Target, an antitoxin Xre-like helix-turn-helix domain-containing protein from Gammaproteobacteria: MYNQDVTARRGIAQLALKGFFNMASRWQLTRPEAMTLLGLTATSTYANWKNGKTGTIPRDTLERISYLLNIDDSLRAYLPTDTAIIQRLRHPQTPHEKSTSFIERMLQGNVIDIYLVQQELLQHGEQARKQAG

Starting antibody Fv, heavy and light chains: VH: QVQLVQSGAEVKKPGSSVKVSCKASGGTFSTGKMHWVRQAPGQGLEYLGYILPNYGDTNYNEKFKGRVTITADKSTSTAYMELSSLRSEDTAVYYCARDSNRGSFIDIEYWGQGTMVTVSS VL: DVVMTQSPLSLPVTLGQPASISCRSSQSLELLLGIGRFYWFQQRPGQSPRRLIYKVSNRDSGVPDRFSGSGSGTDFTLKISRVEAEDVGVYYCMQAFQNLVTFGQGTKLEIK

A model of the two together, with the target as the first chain:
Amino acid sequence: MYNQDVTARRGIAQLALKGFFNMASRWQLTRPEAMTLLGLTATSTYANWKNGKTGTIPRDTLERISYLLNIDDSLRAYLPTDTAIIQRLRHPQTPHEKSTSFIERMLQGNVIDIYLVQQELLQHGEQARKQAG
Amino acid sequence: QVQLVQSGAEVKKPGSSVKVSCKASGGTFSTGKMHWVRQAPGQGLEYLGYILPNYGDTNYNEKFKGRVTITADKSTSTAYMELSSLRSEDTAVYYCARDSNRGSFIDIEYWGQGTMVTVSS
Amino acid sequence: DVVMTQSPLSLPVTLGQPASISCRSSQSLELLLGIGRFYWFQQRPGQSPRRLIYKVSNRDSGVPDRFSGSGSGTDFTLKISRVEAEDVGVYYCMQAFQNLVTFGQGTKLEIK
Repeated sequence: MYNQDVTARRGIAQLALKGFFNMASRWQLTRPEAMTLLGLTATSTYANWKNGKTGTIPRDTLERISYLLNIDDSLRAYLPTDTAIIQRLRHPQTPHEKSTSFIERMLQGNVIDIYLVQQELLQHGEQARKQAG
Repeated sequence: QVQLVQSGAEVKKPGSSVKVSCKASGGTFSTGKMHWVRQAPGQGLEYLGYILPNYGDTNYNEKFKGRVTITADKSTSTAYMELSSLRSEDTAVYYCARDSNRGSFIDIEYWGQGTMVTVSS
Repeated sequence: DVVMTQSPLSLPVTLGQPASISCRSSQSLELLLGIGRFYWFQQRPGQSPRRLIYKVSNRDSGVPDRFSGSGSGTDFTLKISRVEAEDVGVYYCMQAFQNLVTFGQGTKLEIK
């Protein structure tokens, strides 16, 4: 029910966006990359959101952010540095994606592209946590 | 094992500041967040904020923004919380707490022994 | 702002009997698809808090299996299947994301 979420989501939207921009900085995303992951085409909206000037945001945007933050959490389960995380994101390291990196898959621009990367990396993060102890 | 050892009890006058230290050992200091939480006598837990020592990034509970400053010294594996413009309502046990999550999620895992700060005239 | 409301605030229990503590969030963090995290802490008299349950239902190391967590949406529950004397203390739920960390008021568990 999207309407019951609109007003209540203002504070949560600000928190979600803060989490996203912290992640984006640590992933060293360019502005075009960050905008694509958020599903934005307008640079003025991006600038407002980055500066905390937002009301509510679309559910699509919240879903994108949720998947991205889970991806980050899964990577940090077994990669110790931001440098290693960036390398994993930008280089093809999955067995069945020969020339496509995780970041390239997500930058195709659809929510499903991010979701599928999340699902793959959740499995890797769970395996890493079990092996660590 | 991770251990968090805090500085000793303090008695302060209203209007002054207090700086509580928290030394971490037995784990990795710089890769996780250090949180600060307080508990007034007979009351519940109240969150103050955190620092991520590798980056110096801080996040504060809005209630305390402007009065709380959280810092870290990686070379000594020590975090600090300074609370200024003290009032009698700030009388509490102050805890540091550590998690190892370096992203946006918070996973408070271990707690220090607490530091009693008493604010009285 | 997110408010965490615990029920009951005081919980006298006969030794060996079950206990149940509820925690309700004023906003559903599950709509955020895992952005928020939910925890239970135990604070025995005179001691620092101790993590019992992380991520809704996972018991921390060394926590007896008589403790269980469950819930989703806005409603979360901590259950103790058979209360023991060592379980006396105050139990706090916690919800967290970024600088939004909110504790419940606490539930004081006592043996009657």

The site is mostly helical. The light chain meets hydrophobic target residues I12, L15, A16 and L69, along with K18, E63 and S66. The heavy chain faces the target's charged R26, D73, R76 and D82 and a loop at L79 and P80. Numbering runs sequentially along each chain.

All structures here are model-generated, and all effects on binding are predicted from them rather than measured. Each mutant is compared with the parent, meaning the best design so far.

Q: How would you describe the predicted impact on binding of R to F at heavy position 102 with G to D at light position 34?

A: Strongly negative, most likely, so the parent stays. Heavy R102, in CDR-H3, rests against target R76 and P80 and hydrogen-bonds to the backbone of L79 and P80, which a phenyl ring cannot do. Light G34, in CDR-L1, grazes target S66 and N70. The mutant cannot be placed reliably, and either substitution could be responsible.

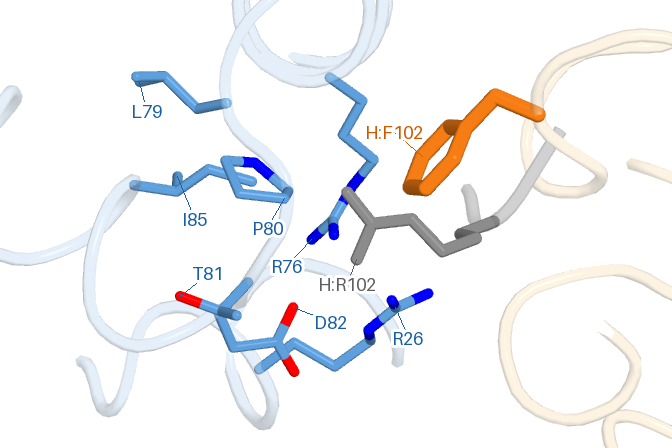
R (gray) to F (orange) at heavy position 102, overlaid on the parent's pose, with target residues (blue) including R76, L79 and P80. Each close-up shows one of several predicted models, with close polar atoms joined by dashes; the text counts only contacts that most of the models share.

Q: Assuming the mutant with F to L at heavy position 105 were built, would it be expected to beat the parent at binding?

A: Probably not; it would fall short. Heavy F105, in CDR-H3, lies against target L69 and D73. Leucine may be too small to cover that surface, though the mutant's own contacts are uncertain.

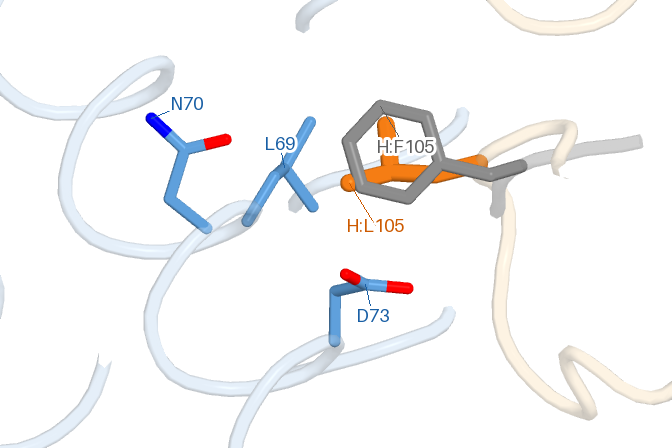
F to L at heavy position 105, beside target L69, N70 and D73.

Q: Relative to the parent, would F to M at light position 97 be expected to raise or lower binding?

A: Lower it, most likely. Light F97, in CDR-L3, covers target L15, A16 and L69. Methionine is also hydrophobic, but its flexible, unbranched chain may fit less snugly. No dependable pose is available to confirm this.

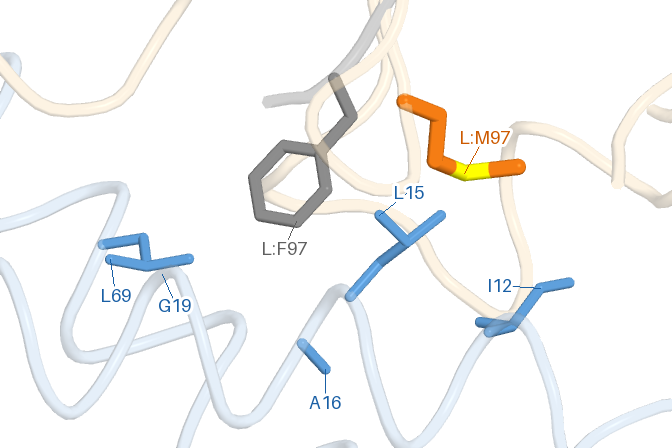
F to M at light position 97, overlaid on the parent's pose near target L15, A16 and L69.

Q: Categorise the prediction for Y to S at heavy position 55: affinity-enhancing, affinity-reducing, or affinity-neutral.

A: Affinity-neutral, and the parent keeps tyrosine. Heavy Y55, in CDR-H2, leans on target R26 and hydrogen-bonds to D82, whereas the short serine holds no lasting contact. The contacts do not explain why this loss costs so little.

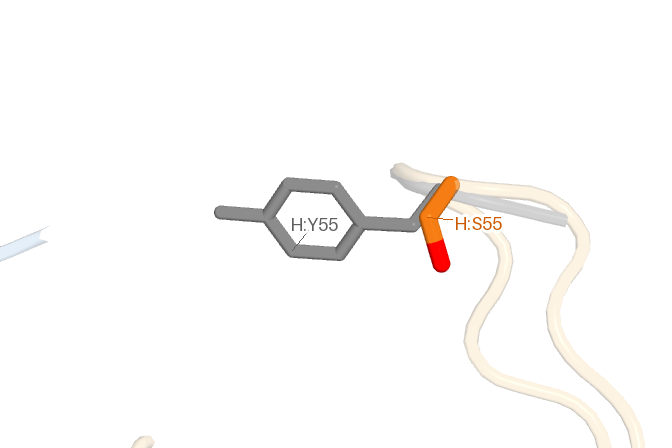
Y to S at heavy position 55, with the parent overlaid on the mutant's pose and no target residue near enough to draw.

Q: Could you tell me whether G to D at heavy position 103 with R to T at light position 37 tends to improve or spoil predicted binding?

A: The pair tends to spoil it. Heavy G103 skims target R26, D72 and R76, while light R37, in CDR-L1, brushes target N70 and D73. Aspartate might crowd the site, and threonine removes a positive charge near an acid. With paired changes and an uncertain pose, the cause stays open.

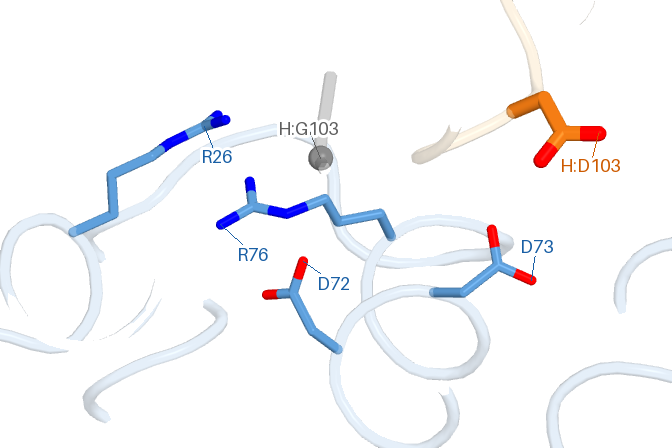
G to D at heavy position 103, overlaid on the parent's pose near target R26, D72, D73 and R76.

Q: How would you describe the predicted impact on binding of Q to Y at light position 98?

A: Negligible, most likely, so it is not kept. Light Q98, in CDR-L3, sits against target K18 and G19. Tyrosine retains both and hydrogen-bonds to target N22, but heavy R102 loses its packing against target P80. Gain and loss may cancel.

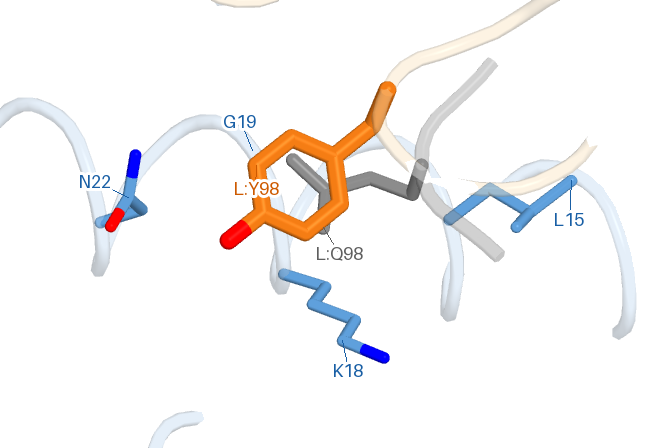
Q to Y at light position 98, beside target K18, G19 and N22.

Q: Assuming the mutant with G to T at light position 34 and I to Y at light position 35 were built, would it be expected to beat the parent at binding?

A: Probably not; it would fall short. Light G34 only skims target S66 and N70, and light I35 rests on target S66. Both substitutions add bulk, which may crowd CDR-L1 against the helix, but the mutant's placement is unreliable and neither can be singled out.

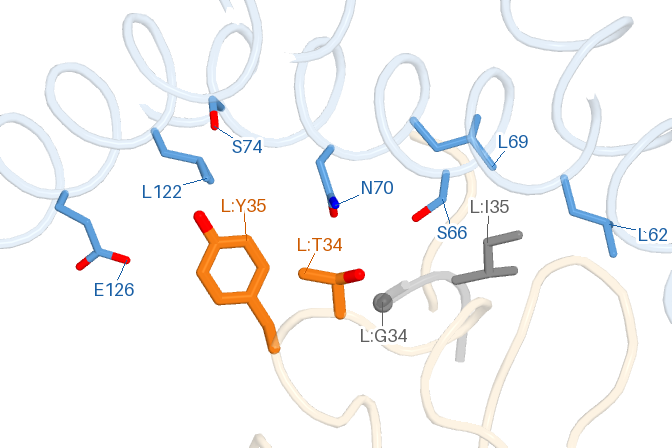
G to T at light position 34 and I to Y at 35, overlaid on the parent's pose near target S66, L69 and N70.

Q: Relative to the parent, would N to E at heavy position 54 with N to D at light position 99 be expected to raise or lower binding?

A: Raise it, most likely, and this mutant becomes the parent. Light N99, in CDR-L3, hardly reaches target L15 and K18, whereas the negatively charged aspartate forms a salt bridge with K18. Heavy position 54, in CDR-H2, has no stable target contact before or after. The bridge is the plausible cause, although neither substitution is tested alone.

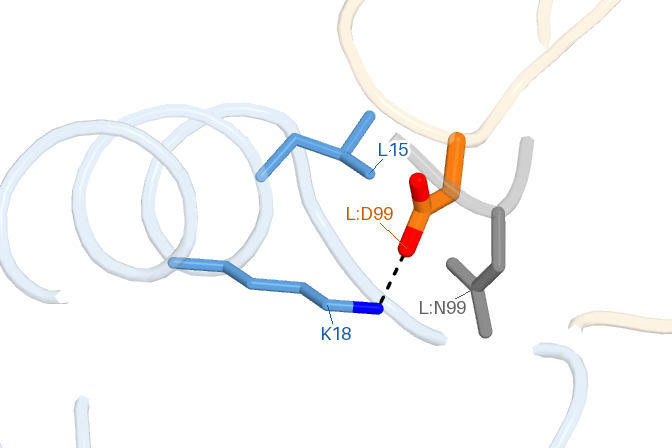
N to D at light position 99, beside target L15 and K18.

Q: Categorise the prediction for F to D at light position 97: affinity-enhancing, affinity-reducing, or affinity-neutral.

A: Strongly affinity-reducing. In the current parent, light F97 only grazes target L15. Aspartate presses against that leucine, probably a costly place for a charge. The pose shifts, and although light Y54 gains contact with target R129, light L31, G34 and L100 lose contacts with target L62, N70 and L15, respectively.

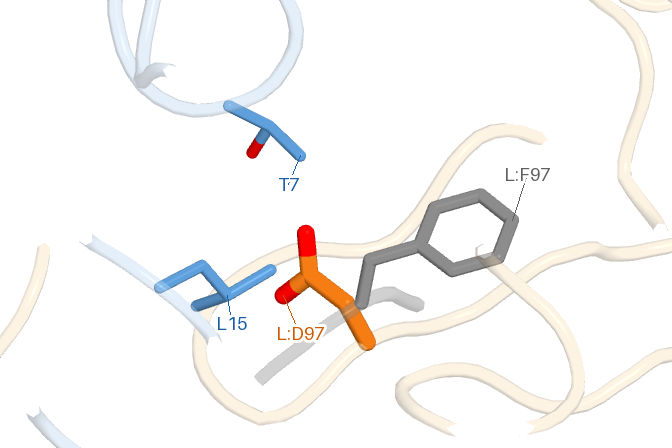
F to D at light position 97, beside target T7 and L15.

Q: Could you tell me whether F to L at light position 97 tends to improve or spoil predicted binding?

A: It tends to improve it, and leucine is carried forward. It settles against target L15, which phenylalanine scarcely touches. Since aspartate fares badly here, and methionine falls short on the earlier parent, the position seems to need a suitable shape as well as hydrophobicity.

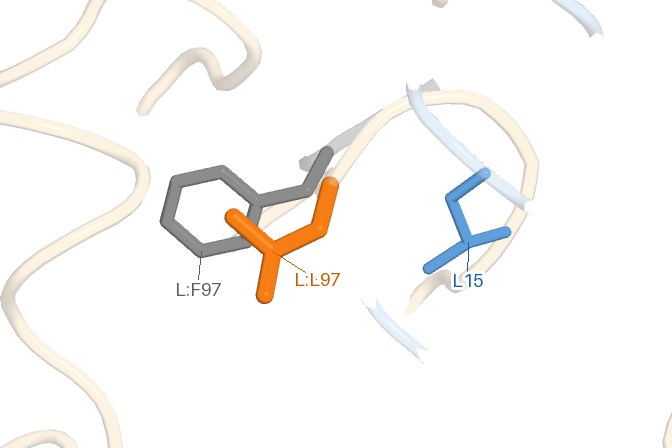
F to L at light position 97, beside target L15.

Q: How would you describe the predicted impact on binding of R to K at light position 37?

A: Strongly negative, most likely. In this parent, light R37 hydrogen-bonds to target N70 and forms a salt bridge with D73. Lysine keeps only the hydrogen bond, and light D99 also loses its packing against target K18. Charge alone seems insufficient, perhaps because arginine's longer, forked side chain spans neighbouring partners more easily.

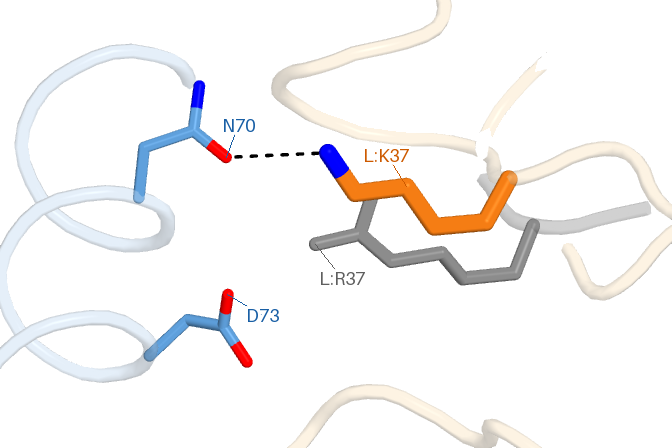
R to K at light position 37, beside target N70 and D73.

Q: Assuming the mutant with Q to I at light position 98 were built, would it be expected to beat the parent at binding?

A: Most likely, yes, and it becomes the parent. Light Q98 now rests on target L15, while isoleucine also reaches A16 and L69, a nonpolar patch that probably suits it better than an amide.

Elsewhere, heavy Y55 gains contacts with target R26 and R76, and heavy E54 nears the like-charged target D82. Heavy R102 loses its backbone hydrogen bond to target R26, light I35 its packing against target A16, and light K55 its salt bridge with target D73.

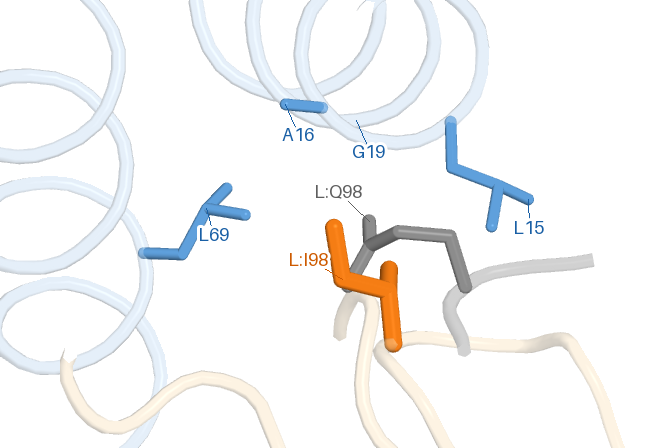
Q to I at light position 98, beside target L15, A16 and L69.

Q: Relative to the parent, would F to P at heavy position 105 be expected to raise or lower binding?

A: Lower it sharply, most likely. Heavy F105 spans target L69, N70 and D73, but proline reaches only D73. The pose moves, heavy N101 loses its hydrogen bond to target D73, and heavy Y55 and R102 lose contacts with target R76. Like leucine, proline lacks the broad aromatic face, and it may also distort the loop.

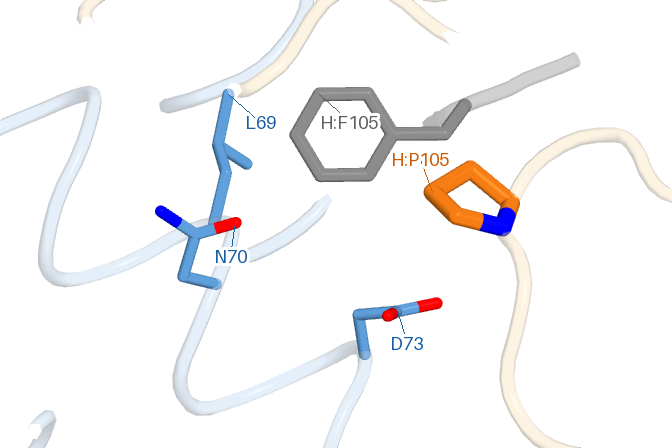
F to P at heavy position 105, beside target L69, N70 and D73.

Q: Categorise the prediction for R to L at light position 37: affinity-enhancing, affinity-reducing, or affinity-neutral.

A: Affinity-reducing. Light R37 hydrogen-bonds to target N70, whereas leucine finds no steady partner, and the backbone hydrogen bond between light G34 and target N70 also disappears. This polar spot seems to favor arginine. Lysine's larger drop comes on a different parent, so the two are not directly comparable.

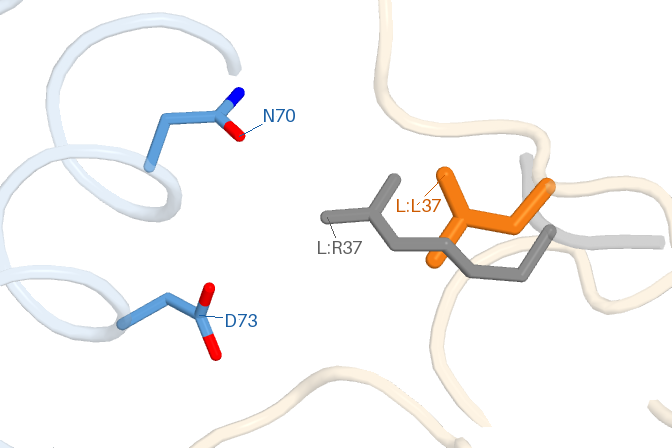
R to L at light position 37, beside target N70 and D73.

Q: Could you tell me whether Y to L at heavy position 55 with K to S at light position 55 tends to improve or spoil predicted binding?

A: The pair tends to spoil it. Heavy Y55 lies against target R26 and D82 and hydrogen-bonds to R76 and D82. Light K55, in CDR-L2, sits near the like-charged target R129. Neither replacement holds a target contact. Heavy D57 loses its salt bridge with target R26, though heavy S104 gains a hydrogen bond to the target's G19 backbone. Since serine at heavy 55 is neutral on the earlier parent, either tyrosine matters more now or the light substitution contributes.

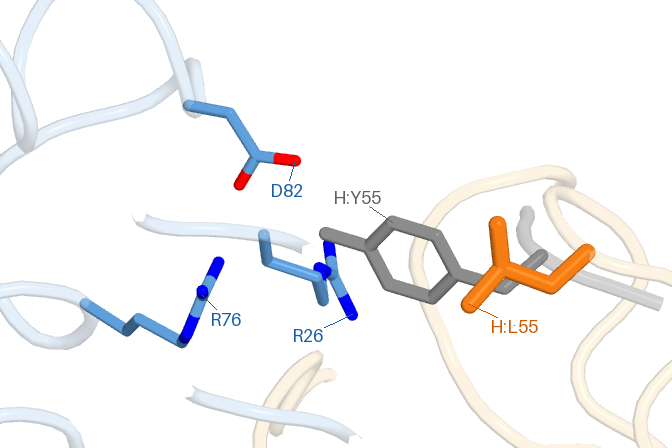
Y to L at heavy position 55, beside target R26, R76 and D82.

Q: How would you describe the predicted impact on binding of N to R at heavy position 101 with I to L at light position 35?

A: Negative, most likely. Heavy N101, in CDR-H3, hydrogen-bonds to target D73; arginine makes a salt bridge there but also approaches target R129. Either residue at light 35 rests on target S66, and heavy R102 gains contact with target T81. Repulsion may outweigh the bridge, but the substitutions' effects cannot be separated.

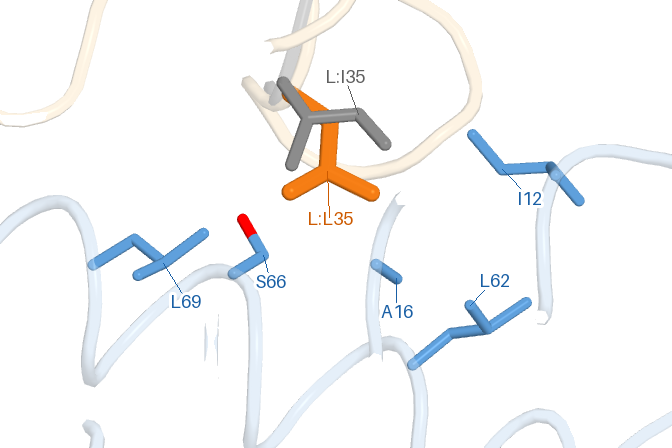
I to L at light position 35, beside target L62, S66 and L69.

Q: Assuming the mutant with L to W at light position 31 were built, would it be expected to beat the parent at binding?

A: Probably not; they would be about even, so the parent stays. Light L31, in CDR-L1, just brushes target L62, and tryptophan makes no persistent contact, suggesting little to gain or lose here.

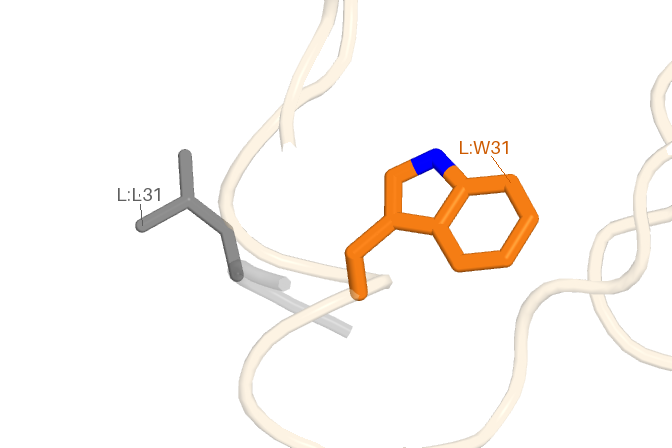
L to W at light position 31, with the parent overlaid on the mutant's pose and no target residue near enough to draw.

The best design overall carries N to E at heavy position 54 and, on the light chain, F to L at 97, Q to I at 98 and N to D at 99. It is predicted to bind far better than the start, with a confidently modelled interface.

Its sequence: VH: QVQLVQSGAEVKKPGSSVKVSCKASGGTFSTGKMHWVRQAPGQGLEYLGYILPEYGDTNYNEKFKGRVTITADKSTSTAYMELSSLRSEDTAVYYCARDSNRGSFIDIEYWGQGTMVTVSS VL: DVVMTQSPLSLPVTLGQPASISCRSSQSLELLLGIGRFYWFQQRPGQSPRRLIYKVSNRDSGVPDRFSGSGSGTDFTLKISRVEAEDVGVYYCMQALIDLVTFGQGTKLEIK

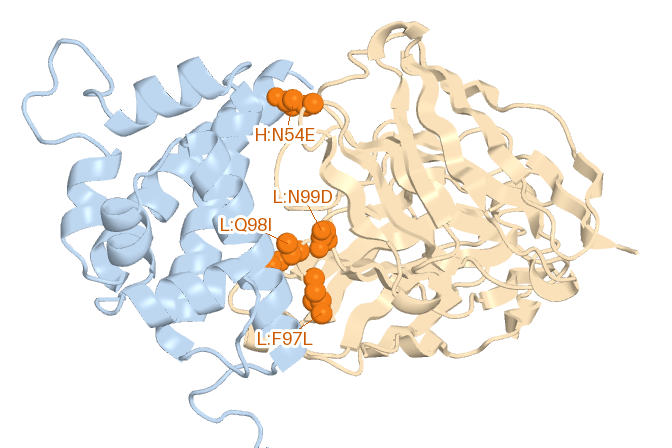
The whole final complex, with the target pale blue, the binder pale orange and side chains that differ from the start as orange spheres.

For this target, the predictions favor branched hydrophobic residues at light 97 and 98, together covering target L15, A16 and L69, and probably an acid at light 99 facing target K18. They favor keeping phenylalanine at heavy 105 across target L69, N70 and D73, and arginine at light 37 beside target N70. Paired substitutions give weaker support for retaining heavy Y55, N101, R102 and G103 and light G34 and I35.

The predictions disfavor aspartate or methionine at light 97, leucine or proline at heavy 105, and leucine or even lysine at light 37. Larger aromatic rings at light 31 or 98 bring no expected gain.